Scientist: The target is a UBP-type domain-containing protein from Actinomycetes, possibly just one domain of it. Its site is made mostly of loops and strands.

Target sequence: MSECVHVAELPRPEPDPLSETCRECAADGTHPVQLRLCLACGHVGCCDSSVGRHATGHFRSTGHAVMRSFERGESWRWCFADGSIV

Starting minibinder, 91 residues: EPEFARFIEEALASGKSWLVFRATVGGITFSLHLQNAENLGYVKLIEQDPEGRARVYRFDIDRPEDREALEEAFEFFREYSEEGEPEFVIP

Modelled complex:
Amino acid sequence: MSECVHVAELPRPEPDPLSETCRECAADGTHPVQLRLCLACGHVGCCDSSVGRHATGHFRSTGHAVMRSFERGESWRWCFADGSIV
Amino acid sequence: EPEFARFIEEALASGKSWLVFRATVGGITFSLHLQNAENLGYVKLIEQDPEGRARVYRFDIDRPEDREALEEAFEFFREYSEEGEPEFVIP
């Protein structure tokens, strides 16, 4: 089983979301297209189809490599460092 | 259609999410994304106005009705896409 090392270091249980939506989008006056949850700290950011790309920005500023979809009915996780679904 | 089916099979096998096509018509940007999850594949159509407001439609590759709609969307994007080849889009 090829498991990402960044997943192995995630807190358990998963952090609570720090917000219900992307606060950077609210501050910028932009619209989040879809939301992502940082699994290291609970940051909620917008996806790369959004003008703000705030989930990617969060990875770049913090090094927190693993997030999951924060959309209803989706459970997939993404590792920014590995560039893959994990 | 063989081209569409092959693309979907390759994208699902990769485990990656893809921006498959993008087109702008009448000021509205349409993009087609394949997002993969374990044992499930979703295709999303995203419509964005110039202000960035969006509607997201999700299609389940395993549902016949959704697959038919995706094949029609594929033909639209073949004709109108601003980019000729799918690119890896994160996230």
């Amino acid at each position: 089983m090829s498991e990402c090392v960044h997943v192995a270091e995630l807190p358990r249980p998963e952090p609570d979301p720090l917000s219900e939506t992307c606060r950077e989008c609210a501050a910028d006056g932009t619209h989040p297209v879809q939301l992502r949850l940082c699994l290291a700290c609970g940051h909620v950011g917008c996806c790369d189809s959004s003008v703000g790309r705030h989930a990617t920005g969060h990875f770049r500023s913090t090094g927190h490599a693993v997030m999951r979809s924060f959309e209803r009915g989706e459970s997939w996780r993404w590792c920014f460092a590995d560039g893959s679904i994990v | 259609e063989p081209e569409f089916a092959r693309f979907i099979e390759e994208a699902l096998a990769s485990g990656k999410s893809w921006l498959v096509f993008r087109a702008t018509v009448g000021g509205i940007t349409f993009s087609l994304h394949l997002q993969n999850a374990e044992n499930l594949g979703y295709v999303k159509l995203i419509e964005q106005d110039p202000e960035g407001r969006a509607r997201v439609y999700r299609f389940d590759i395993d549902r016949p009705e959704d697959r038919e709609a995706l094949e029609e969307a594929f033909e639209f994007f073949r004709e109108y896409s601003e980019e000729g080849e799918p690119e890896f889009v994160i996230p």

How do they meet?

Colleague: All structures and outcomes here are computed, so statements about binding describe predicted interface quality, with no experiment behind them. Binder K44 pairs with target E74, while binder I46, A54 and V56 cover target V33 and Q34. Binder Q35 and A37 rest on target W76, and the binder's tail lies against target W78 and F80.

Scientist: Taking that as the parent sequence, what does the swap P91V do?

Colleague: The binder's terminal proline makes backbone hydrogen bonds to target R36 and D48 and sits against D48, M67, W78 and F80. Predicted affinity is essentially unchanged, so the parent sequence stays. In a shifted pose, valine loses the R36 bond but keeps the D48 backbone bond and the hydrophobic contacts, which may be enough.

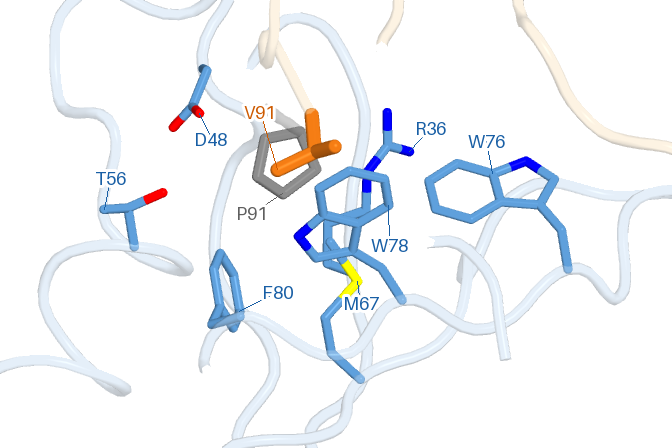
P91V near target D48, W78 and F80, with the old side chain gray, the new one orange and target residues blue. These views use one predicted model apiece and draw its polar contacts as dashes; a bond that most other predictions lack is treated as absent in the text.

Scientist: What about G52Y?

Colleague: This binder glycine, on strand 4, only grazes target H31 and V51. The swap is expected to reduce affinity and is dropped. No reliable pose emerges, though a large ring may simply not fit there.

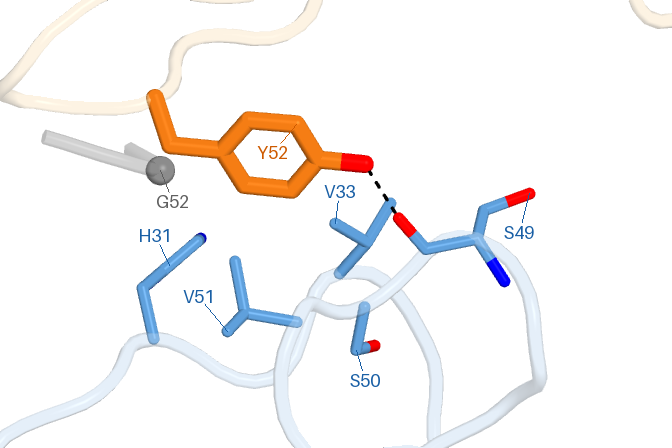
G52Y beside target H31, V33 and V51.

Scientist: And K44R, which keeps the charge?

Colleague: On binder strand 3, lysine hydrogen-bonds to target Q34 and forms a salt bridge with E74. Arginine is expected to reduce affinity, so lysine stays. The variant cannot be placed confidently, but positive charge alone seems insufficient.

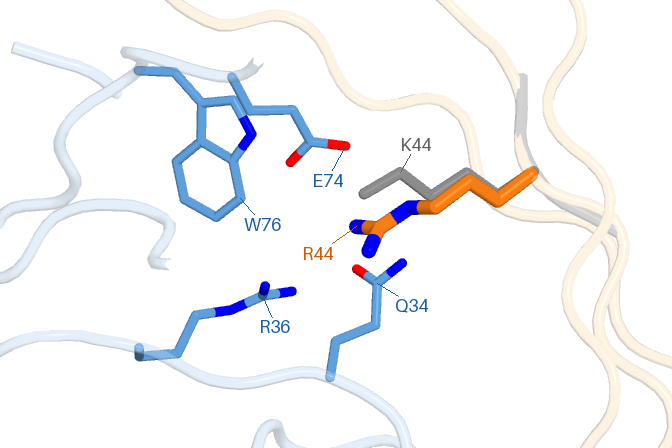
K44R overlaid on the parent's pose, with target Q34, R36 and E74.

Scientist: What if H33R and R53H come together?

Colleague: Binder H33, on strand 2, brushes target S49, and binder R53, on strand 4, leans on target H31. The pair is expected to leave affinity about the same and is not kept. With the pose uncertain, contacts cannot explain why.

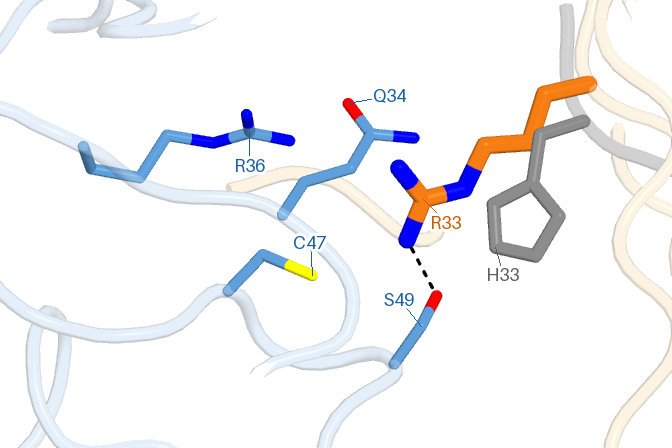
H33R near target Q34, R36 and S49.

Scientist: How does P91H fare?

Colleague: It replaces the proline that bonds to target R36 and D48 and lies against M67, W78 and F80. Little change in affinity is expected, and proline remains. Histidine keeps the backbone bond to D48, adds another hydrogen bond there and still meets W78 and F80, perhaps offsetting the loss of R36 and M67.

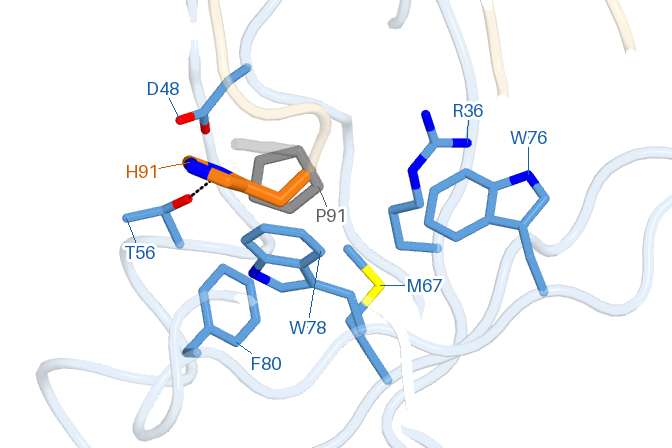
P91H among target D48, W78 and F80.

Scientist: And Q35A combined with P91V?

Colleague: Binder Q35, on strand 2, rests on target W76, and P91 has the tail contacts just described. This variant is expected to reduce affinity and is set aside. It has no trustworthy pose. Since P91V alone is neutral, trimming the glutamine is the likelier cause, although the swaps could interact.

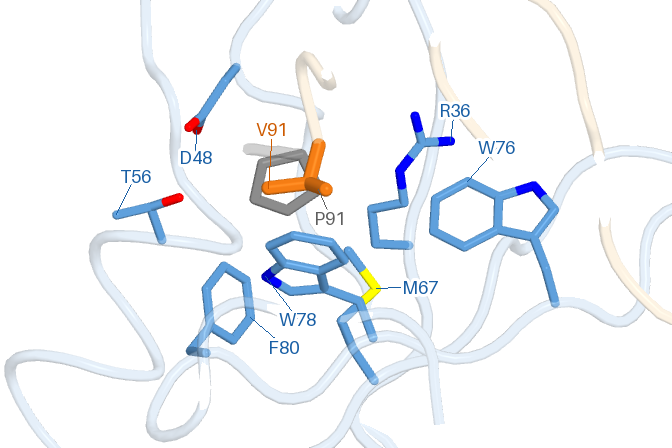
P91V from the paired variant, with target D48, W76 and W78.

Scientist: What happens with I90N?

Colleague: This isoleucine in the binder's tail lies against target W78. The swap is expected to enhance affinity, and the variant becomes the parent sequence. Asparagine hydrogen-bonds to target T56 and W78, bonds through its backbone to D48 and contacts F80. The pose shifts, with binder P91 giving up its D48 backbone bond and F80 contact while reaching target W76. A small amide probably suits this spot because it can engage polar groups among the aromatic rings.

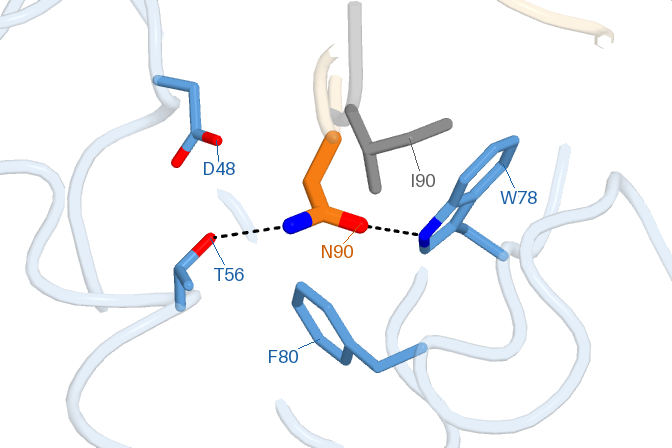
I90N with target D48, T56, W78 and F80.

Scientist: From that parent sequence, what does S17A do?

Colleague: Binder S17 sits in a loop, touching target W78. Affinity is expected to hold steady, and serine stays. Alanine makes the same contact, suggesting that the hydroxyl adds little in this setting.

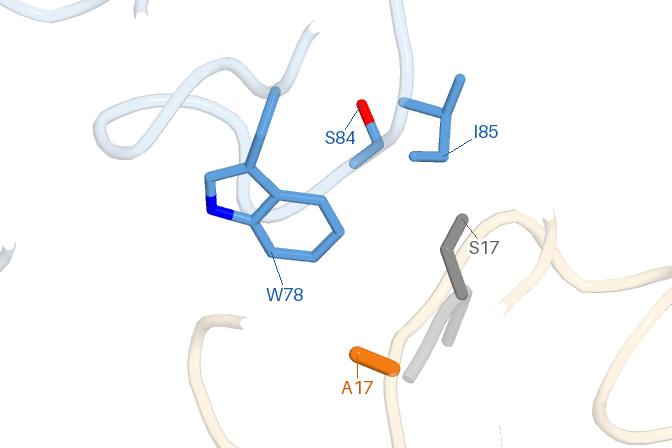
S17A near target W78, S84 and I85.

Scientist: And Y42K?

Colleague: The tyrosine, on binder strand 3, has only a glancing contact with target W76. Predicted affinity hardly moves, so the swap is not adopted. Lysine finds no lasting partner, but there was apparently little to lose.

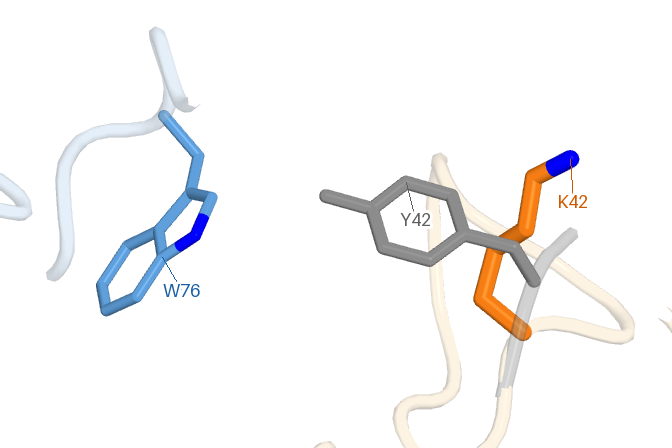
Y42K beside target W76.

Scientist: What about K44I?

Colleague: Binder K44 still bonds to target Q34 and E74, though it lies near the similarly charged target R36. Isoleucine is expected to reduce affinity and is discarded. There is no dependable pose. Taken with the arginine variant, this suggests that both lysine's charge and its shape matter.

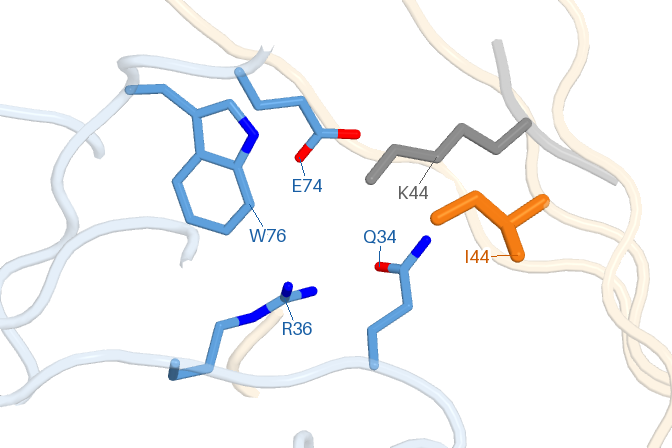
K44I with target Q34, R36 and E74.

Scientist: How about S31E?

Colleague: This serine on binder strand 2 has no consistent contact with the target. Glutamate is expected to enhance affinity and joins N90 in the parent sequence. It hydrogen-bonds to target S49, plausibly because its longer side chain spans a gap that serine cannot. Elsewhere, binder S17 now meets target S84 and bonds to the I85 backbone, while binder W18 settles against I85.

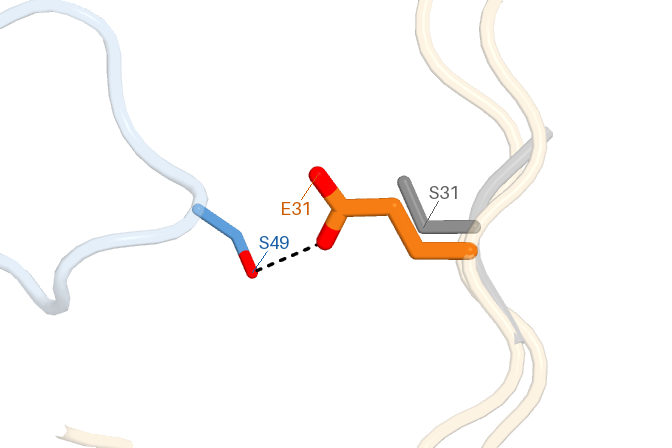
S31E beside target S49.

Scientist: What do N36L and V89R do together?

Colleague: Binder N36, on strand 2, makes no stable target contact, and V89 in the tail just skims target W78. The pair is expected to enhance affinity greatly, and both enter the parent sequence. Leucine still has no steady target partner. Arginine hydrogen-bonds to target S49 despite the nearby positive charge of target R53, and binder Q48 gains contact with target V33. The new bond may help, but leucine could act within the binder's fold, so neither swap gets sole credit.

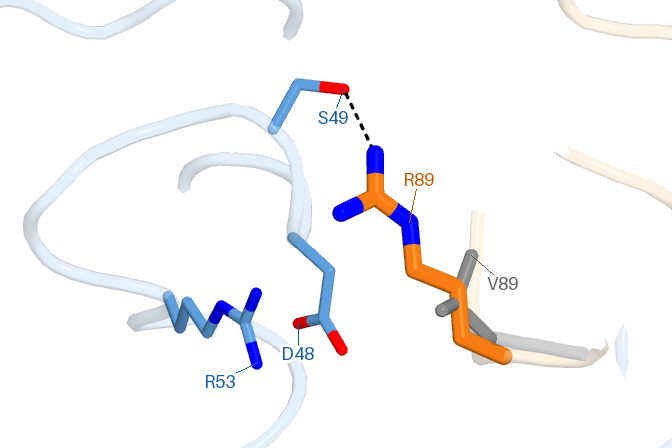
V89R with target D48, S49 and R53.

Scientist: And S17D with Q35I?

Colleague: Binder S17 touches target S84 and I85 and bonds to the I85 backbone, while binder Q35 lies against target W76 and I85. This variant is expected to reduce affinity sharply and is rejected. Aspartate keeps serine's contacts, but isoleucine leaves W76 and scarcely reaches I85. Binder Y42 also loses the hydrogen bonds it now makes to the backbone of target G73 and S75. This variant alone cannot tell us which swap is responsible.

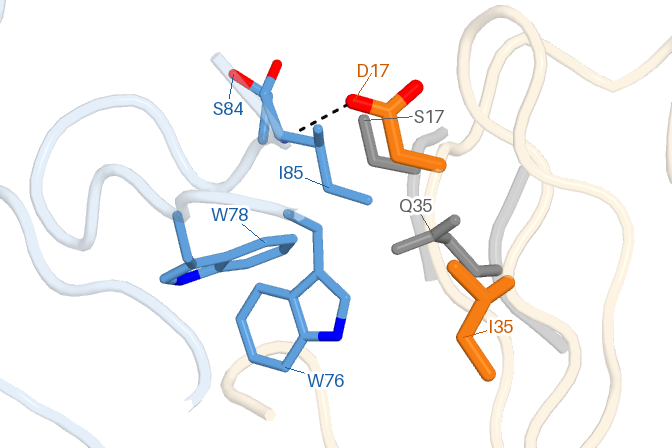
S17D and Q35I near target W76, S84 and I85.

Scientist: What does Y42K do in the current parent sequence?

Colleague: Here the binder's tyrosine bonds to the backbone of target G73 and S75 and rests against E74 and W76. The swap is expected to reduce affinity, so tyrosine stays. Lysine again finds no steady partner, and binder R58 loses its bond to the target G73 backbone. The same swap was neutral earlier, probably because tyrosine had not yet gained these contacts.

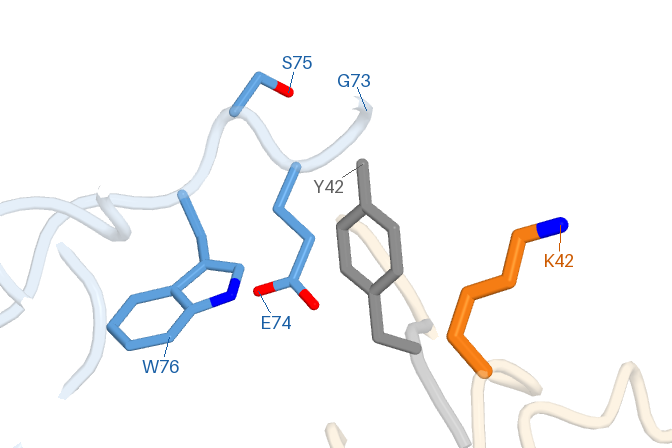
Y42K with target G73, E74, S75 and W76.

Scientist: What about E51K plus R89S?

Colleague: Binder E51, in a loop, lightly touches target H31, and binder R89 bonds to target S49 near target R53. Together the swaps are expected to reduce affinity, and neither is kept. Lysine remains marginal at H31, while serine loses the S49 bond and only brushes target D48 and W78. Packing of binder Q35 against target W76, and of binder K44 against target Q34, also disappears. Losing arginine's reach is a plausible cause, but the charge reversal at 51 may contribute.

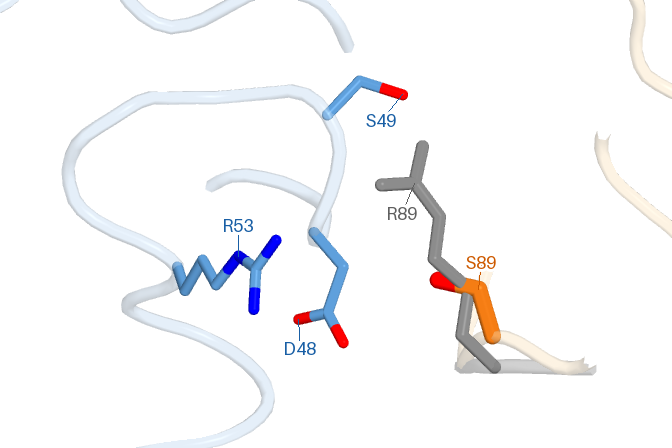
R89S near target D48, S49 and R53.

Scientist: And S17D by itself?

Colleague: The binder's serine nestles against target S84 and I85, bonding to the latter's backbone. Aspartate alone is expected to reduce affinity severely, so serine remains. No convincing pose is found. Since alanine was tolerated, albeit in an earlier parent sequence, the trouble may be a charge placed beside hydrophobic I85.

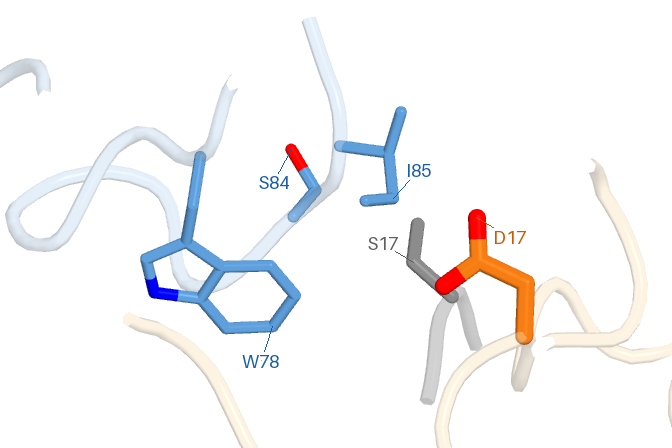
S17D overlaid on the parent's pose, with target W78, S84 and I85.

Scientist: What about Q35I by itself?

Colleague: The binder's glutamine lies across target W76 and I85. This swap is expected to reduce affinity by a wide margin and is dropped. Isoleucine retains only a faint contact with I85. Binder A37, L40 and P91 gain contacts, but binder S17 loses target S84 and binder Y42 loses its bond to target S75. Along with the alanine variant, this suggests that the position needs glutamine's reach or its amide.

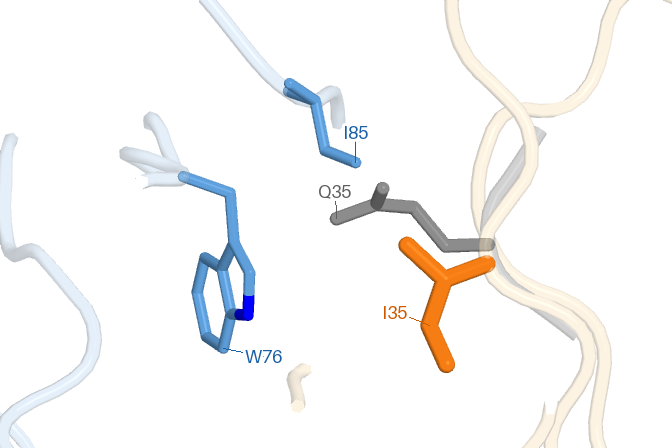
Q35I beside target W76 and I85.

Scientist: Which design comes out best overall?

Colleague: The one carrying S31E, N36L, V89R and I90N. Together they are expected to enhance affinity greatly over the start, and the interface is predicted with confidence.

Final sequence: EPEFARFIEEALASGKSWLVFRATVGGITFELHLQLAENLGYVKLIEQDPEGRARVYRFDIDRPEDREALEEAFEFFREYSEEGEPEFRNP

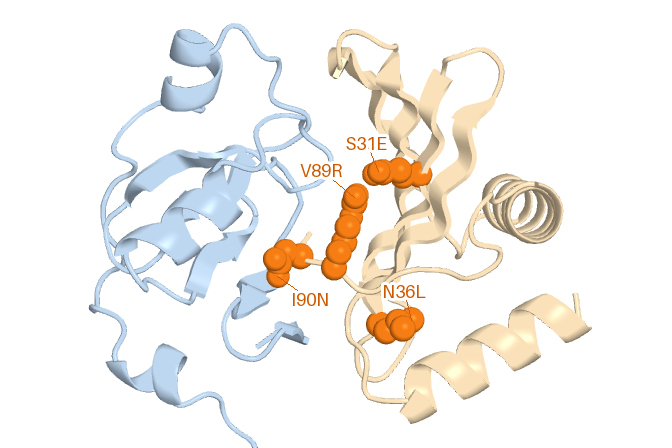
The final complex, with the target pale blue, the binder pale orange and side chains that differ from the start as orange spheres.

Scientist: So what does this target want from a binder?

Colleague: The predictions favor covering target W76, W78 and I85 with binder W18, Q35 and Y42 and the tail, with a small, uncharged residue at binder position 17. Tyrosine at 42 offers both a ring for packing and hydrogen bonds to the target's loop backbone. Target E74 is matched by lysine at 44 and arginine at 58, while nonpolar binder I46, A54 and V56 cover target V33 and Q34.

They also favor polar side chains that reach a partner: asparagine at 90 for target W78, and glutamate at 31 for target S49. Arginine at 89 reaches S49 too, though its predicted gain comes paired with leucine at 36. Position 91 accepts valine or histidine, at least in the starting design.

The swaps to avoid, by these predictions, are aspartate at 17, isoleucine and probably alanine at 35, arginine or isoleucine at 44, tyrosine at 52, and lysine at 42 once the tyrosine there is engaged.